A leucine lay exposed on a helix of the target, a Fis family transcriptional regulator from Caballeronia. It marked one end of a largely helical site, where a nonpolar strip ran between histidines, arginines and acidic residues. The starting design, a minibinder of 94 residues, met this surface with its second and third helices. All structures and binding outcomes described here were computed, and none was measured.

Target sequence: MAHVVLFTLFLTEAGHGLLDAAYLRKVEGELAGVLKHGEATGEWGFPSSLIEPLTIIVNEHDRQLHEVRLAEIAAATRRLDQRRAIAMRLADAERTATS

Starting design: SPSIEELLAEAIKIFLKNGGKLAETVENFAKLAEENLDEDDPDKLYIVKRIMVIRASIPENPKLGKIVEEILGADDPEKEGKAEELVDAILELL

The predicted pose of the binder on its target:
Amino acid sequence: MAHVVLFTLFLTEAGHGLLDAAYLRKVEGELAGVLKHGEATGEWGFPSSLIEPLTIIVNEHDRQLHEVRLAEIAAATRRLDQRRAIAMRLADAERTATS
Amino acid sequence: SPSIEELLAEAIKIFLKNGGKLAETVENFAKLAEENLDEDDPDKLYIVKRIMVIRASIPENPKLGKIVEEILGADDPEKEGKAEELVDAILELL
């Protein structure tokens, strides 16, 4: 699910969105917080307040896939991979600093 | 004209050749699709885009992640069978 929100955000920033990028960033941050909490605590509660925003985003994501070209999907995938690589380096640095 | 399954299988072979680097696999799959698919077939193009998104989701998907780990750890004779398992698992998500 997190990758769908990020794809929607990245394609919106590239000019292919009907949703506000600020709205997408807010939902992405909330979802990331839910996932981080679940990983840290083993408690996997999913806020009912995210159901409607995520449904809206999934529908927008599907609409974007009908509109955008393959090269734009590939570019969004590269942005996702780069973001994950940065997150992994930051997590490793934090783990090393606390040991 | 190749099928979606044929394009996916070829992209996975390139993935294995490149040591399992997802970024390169996505680029190669997109390139293969652009070179081999008819621009007048929006349903096929939509499915290809869905597959690219599914491949990007592999780090979030424990089932797909396990299959990839098994492929990377397998001896050469077993890799083809496990690659077919990955193709099947991706197609199930469509």

The leucine was target L70, and binder E34, V48, K49 and M52 gathered around it. Farther along the binder's third helix, V53 and A56 lay against target F7, and E60 reached target H3 and R84. Each new design was made from the current lead, the best design up to that point, and compared with it. All substitutions were in the binder.

## Design 1: V87F

With V87F, computed binding went down. Binder V87, in the fifth helix, had no lasting contact with the target, and the variant could not be placed on it with confidence. The larger ring may have disturbed the binder's own packing, but the contacts offered no explanation. The starting design remained the lead.

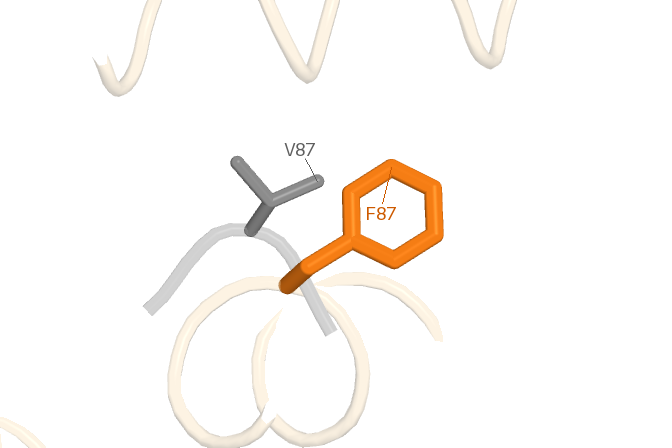
V87F, with no target residue near enough to draw; close-ups show the old side chain in gray, the new one in orange and target residues in blue. Throughout, dashed lines are the polar contacts of just the one model drawn; only those that persist from model to model count as bonds in the text.

## Design 2: V53S

V53S ranked far lower, and its binding position was uncertain. Binder V53 had rested against target F7 and H61. Serine is smaller and polar, so it probably could not replace the nonpolar surface that valine presented to those rings. The substitution was dropped.

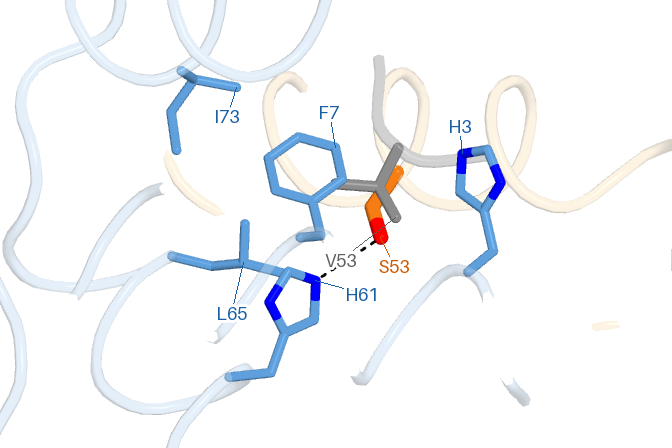
V53S beside target H3, F7, H61, L65 and I73.

## Design 3: L22F/K49R

L22F/K49R was computed to be strongly unfavorable, with no reliable placement on the target. Binder L22 had made no stable contact. K49, however, had lain along target L65, L70 and I73 while hydrogen bonding to the backbone of L65 and V68. Arginine keeps the charge, but its broad, flat tip may have suited that niche less well than lysine's compact amine. The two effects could not be separated, and neither substitution was kept.

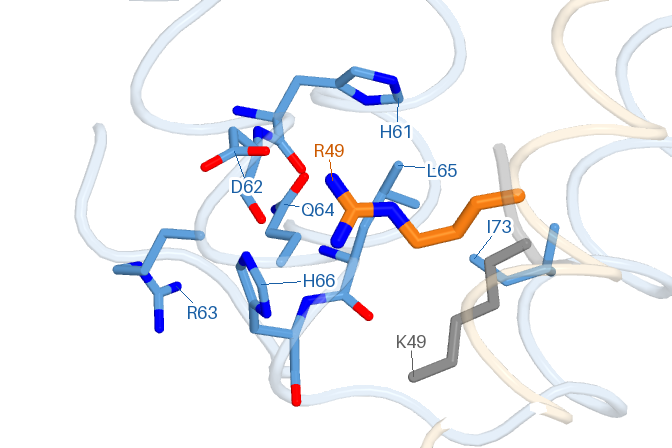
K49R laid onto the earlier design's pose, with target H61 through H66 and I73.

## Design 4: R50E/E60R

The modelled interface deteriorated sharply with R50E/E60R, leaving no dependable complex. Binder R50 had leaned on target L65, and E60 had formed hydrogen bonds to target H3 and a salt bridge with R84. Both charges were reversed. An arginine facing R84 would replace attraction with repulsion, a plausible cause, although R50E may also have contributed. The lead was unchanged.

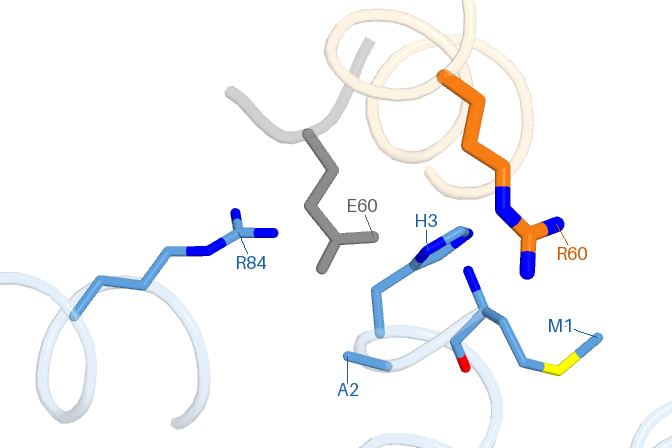
E60R laid onto the earlier design's pose, near target M1, A2, H3 and R84.

## Design 5: E27L/A33I

E27L/A33I ranked lower. Binder E27 had lain against target R78 and formed a salt bridge with it, whereas the uncharged leucine held no contact. Binder A33 had only grazed target L70, and the larger isoleucine gained nothing there. The lost charge pair was the likelier cost, though it was not tested alone. Both substitutions were discarded.

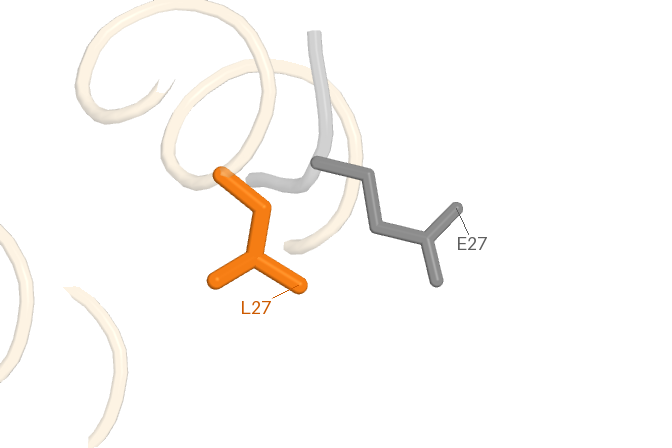
E27L, with the old binder laid onto the new pose and no target residue within drawing range.

## Design 6: A30I/R50K/M52I/E60L

Computed binding fell steeply with A30I/R50K/M52I/E60L, and the arrangement of the complex became doubtful. Binder M52 had spread over target L70, I73 and A74, with A30 just brushing L70. Isoleucine branches close to the backbone and may have fitted poorly at either position. E60L also removed the charge that paired with target R84, while R50K altered a contact with L65. No single cause could be assigned, and the design was set aside.

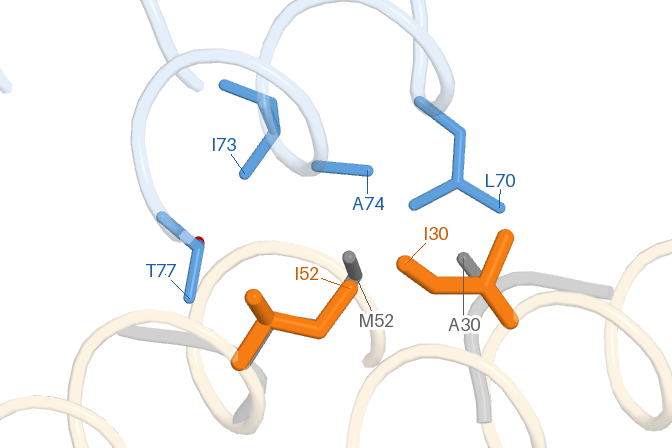
M52I and A30I facing target L70, I73, A74 and T77.

## Design 7: L22H/K31E/L32F/L45H

With L22H/K31E/L32F/L45H, the modelled interface improved. Binder H22 settled against target D81, which the leucine had not engaged, and neighboring A23 gained a backbone hydrogen bond to the same aspartate. Positions 31 and 32 stayed clear of the target, and H45 only skimmed target L70, as L45 had. Better engagement of D81 may have helped, but the gain belonged to the group as a whole. All four substitutions entered the new lead.

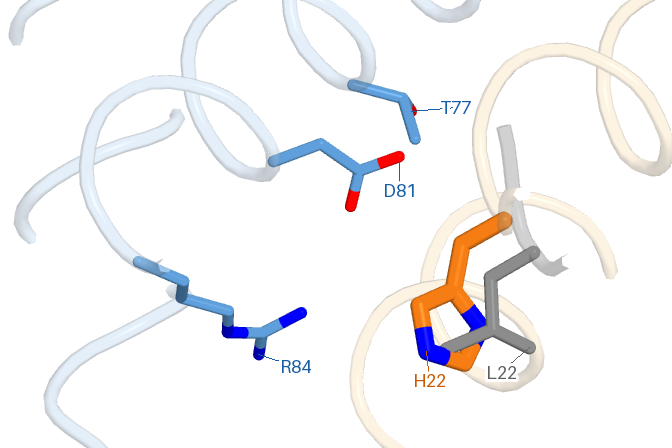
L22H with target T77, D81 and R84.

## Design 8: N28D/L37V

N28D/L37V ranked far below the current lead. Neither binder position, 28 in the second helix or 37 in a loop, held a contact with the target before or after. Yet the backbone hydrogen bond from binder A23 to target D81 disappeared, as did the bond from binder E60 to the backbone of target H3. This suggested an indirect shift in the binder's shape or seating. The pair was not retained.

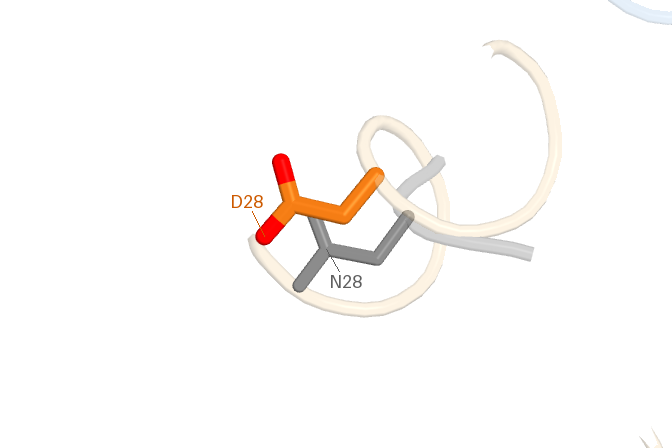
N28D, with no target residue close enough to appear.

## Design 9: R55E/V87F

Computed binding went up with R55E/V87F. Neither position had a persistent target contact in either form. Binder A56 gained packing against target T77, while H22 lost its packing on target D81 and E60 its bond to the backbone of target H3. These mixed changes did not clearly explain the gain. V87F alone had been unfavorable in the starting design, so R55E may have been responsible, but the background had changed too. Both were carried forward.

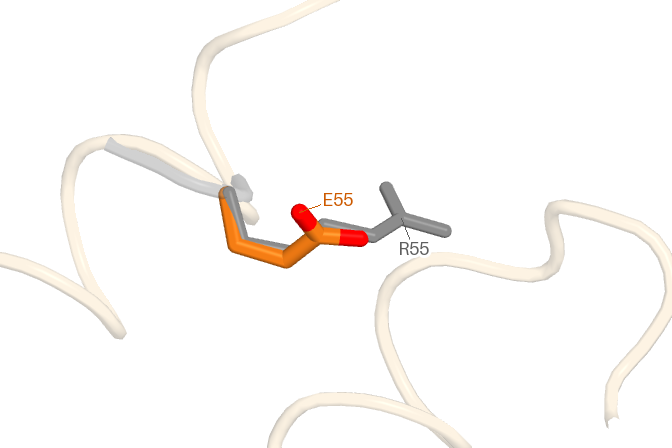
R55E, with no target residue near enough to show.

## Design 10: K49R/E60R

K49R/E60R sent computed binding sharply down. Binder R49 kept the hydrogen bonds to the backbone of target L65 and V68, and most of the lysine's packing, apart from that on V68. The greater disruption was at position 60, where arginine gave up the salt bridge to target R84 and merely brushed target A2. Binder A56 also lost its backbone hydrogen bond to R84. That pointed toward the charge reversal, without clearing K49R. The current lead stood.

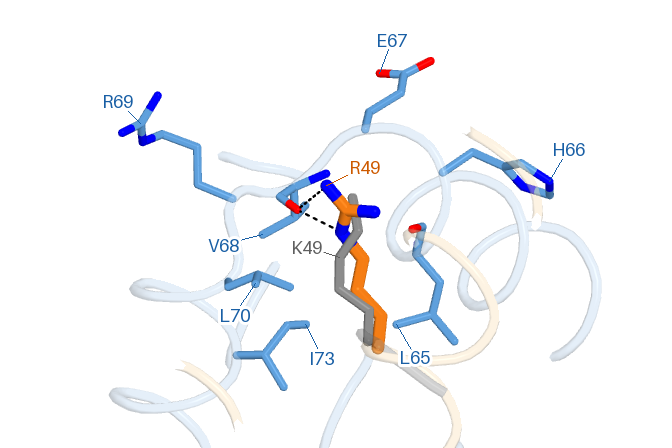
K49R with target L65 through L70 and I73.

## Design 11: V53S

In the current lead, V53S was computed to be highly unfavorable. Binder S53 formed a hydrogen bond to target H61 but lost valine's packing on F7 and H61, and binder A56 came away from target T77. Binder E60 regained its bond to the backbone of target H3, yet the added hydrogen bonds did not compensate. Having now ranked far lower on its own in two backgrounds, serine gave good reason to infer that nonpolar packing mattered here. Valine stayed.

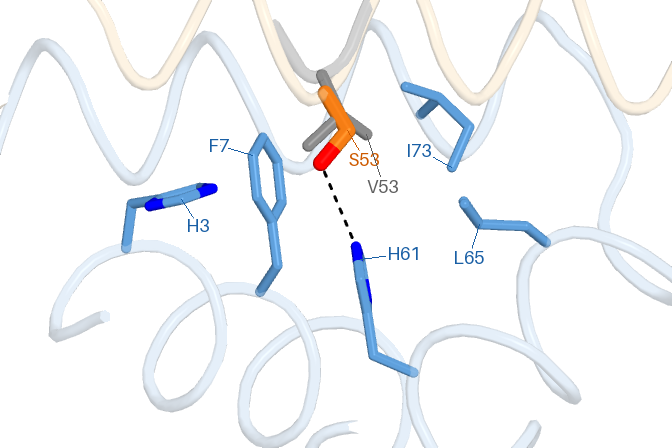
V53S among target H3, F7, H61, L65 and I73.

## Design 12: V26A

V26A ranked higher. Binder A26 packed against target A74 and T77, as the valine had. Elsewhere, binder A30 came to rest on target L70, and E60 recovered its bond to the backbone of target H3. The smaller side chain probably let the second helix sit closer to the target. Binder E24 also drew near the like-charged target D81, a possible cost that did not cancel the gain. This design became the lead.

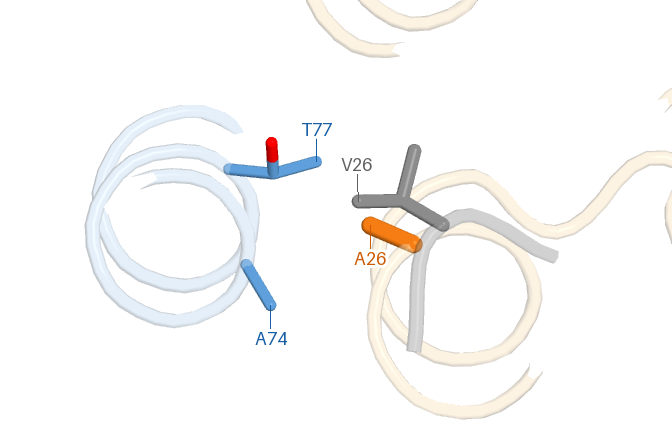
V26A opposite target A74 and T77.

## Design 13: S57A

S57A left computed binding essentially unchanged. Alanine lay against target H3 just as binder S57 had, suggesting that the contact did not depend on the hydroxyl group. The current lead kept its serine.

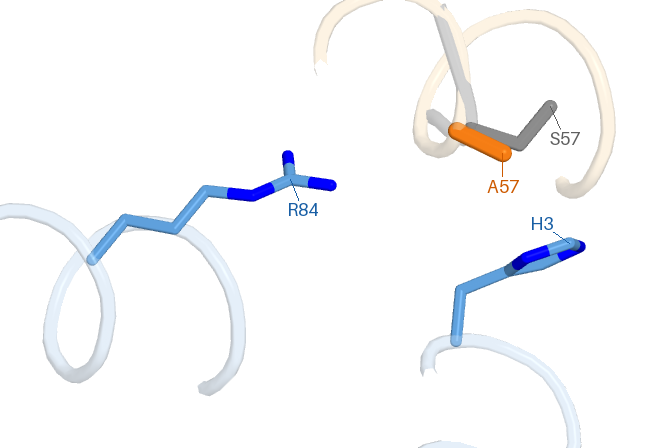
S57A near target H3 and R84.

## Design 14: E27V/E34Y/Y46K/V48M

Under E27V/E34Y/Y46K/V48M, the modelled interface deteriorated severely, and no trustworthy placement emerged. Binder Y46 had hydrogen bonded to target D62 and packed against D62, L65 and H66, a broad contact that lysine would struggle to copy. E27V removed the partner of target R78, while E34Y and V48M put larger side chains beside target L70. Any of these could have contributed, and none was adopted.

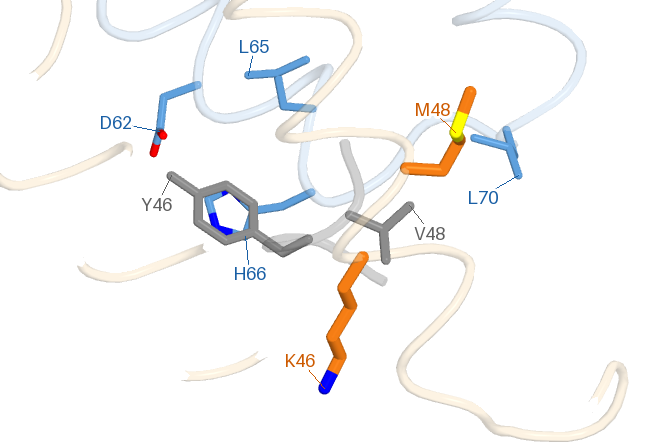
Y46K and V48M with target D62, L65, H66 and L70.

## Design 15: E24Q/E27K/K49R/S57P

E24Q/E27K/K49R/S57P ranked much lower, with its position on the target unresolved. E24Q should have eased the repulsion from target D81, but E27K set a positive charge opposite target R78. K49R altered the side chain that reached the target backbone, and proline at 57 may have distorted the binder's third helix beside target H3. Any benefit from glutamine was hidden, and the lead was retained.

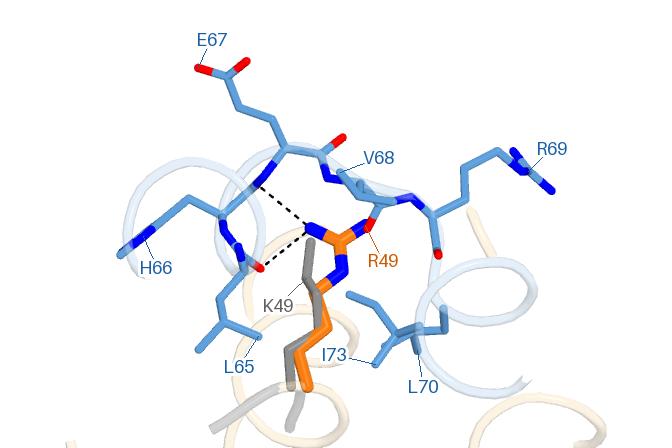
K49R alongside target L65 through L70 and I73.

## Design 16: H22P

H22P ranked about level with the current lead. Binder H22 had only lightly touched target T77 and D81. Proline packed on D81, and binder A23 gained contact with T77, but binder E60 lost its hydrogen bonds and packing with target H3. Either the changes offset each other or they mattered little. Histidine was kept, though it did not appear essential.

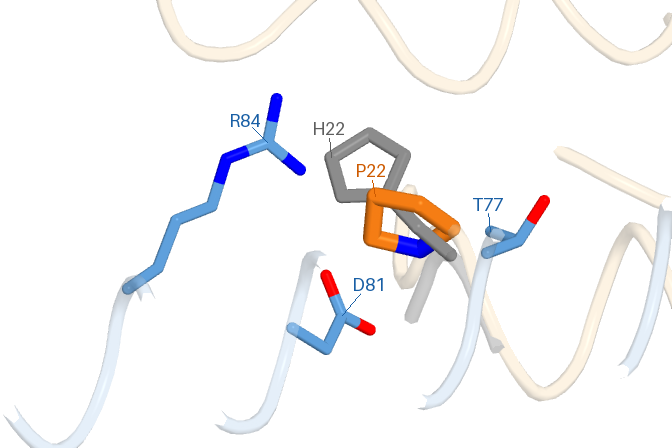
H22P beside target T77, D81 and R84.

## Design 17: V48L/A56G

Computed binding went far down with V48L/A56G. Binder L48 still packed on target L70, although binder E34 no longer did. G56 kept the backbone hydrogen bond to target R84 but, lacking alanine's methyl group, lost contact with F7. Binder E60 also gave up packing and a hydrogen bond with target H3. A gap over F7 and glycine's weak preference for helices were plausible causes, as was crowding by leucine. Neither substitution was kept.

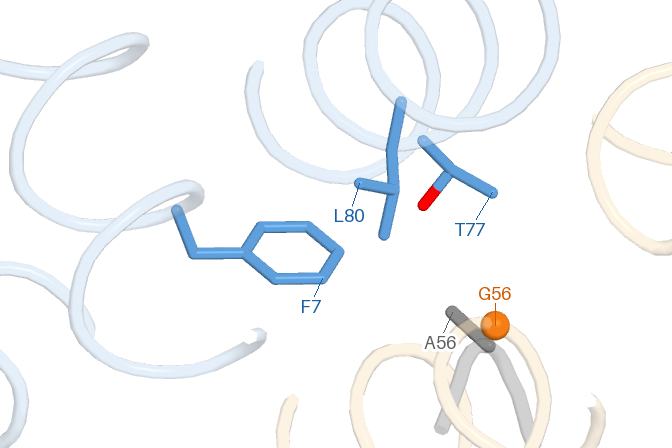
A56G with target F7, T77 and L80.

## What the target favored

Design 12 was the best overall, carrying L22H/V26A/K31E/L32F/L45H/R55E/V87F. It ranked far higher than the starting design, and its interface was predicted with confidence.

Final design: SPSIEELLAEAIKIFLKNGGKHAETAENFAEFAEENLDEDDPDKHYIVKRIMVIEASIPENPKLGKIVEEILGADDPEKEGKAEELFDAILELL

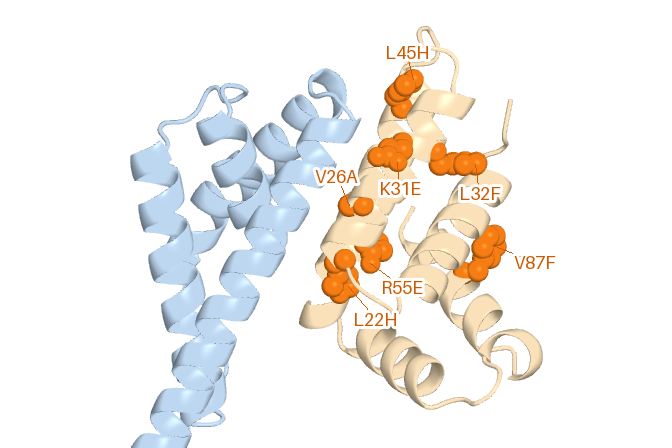
The whole final complex, with the target in pale blue, the binder in pale orange and side chains that differ from the start as orange spheres.

The predictions favored a close nonpolar fit along the binder's third helix, with V53 against target F7 and H61, A56 against F7, and V48 and M52 covering target L70, I73 and A74. On the second helix they favored alanine over valine at 26, opposite target A74 and T77. These preferences were clearest at 26 and 53, which were tested alone.

Around that core, the best models kept acidic binder residues facing the target's arginines, E27 at R78 and E60 at R84. They also kept binder Y46 across target D62, L65 and H66, and binder K49 reaching the backbone of target L65 and V68. Support for these residues came only from combined substitutions. Binder position 57 accepted serine or alanine, and position 22 histidine or proline.

The predictions argued against trading packing for a hydrogen bond at 53, and less directly against removing the negative charge at 27 or 60, placing arginine at 49 or glycine at 56, and adding bulk around target L70. They also favored care away from the interface, since substitutions with no target contact moved computed binding both up and down.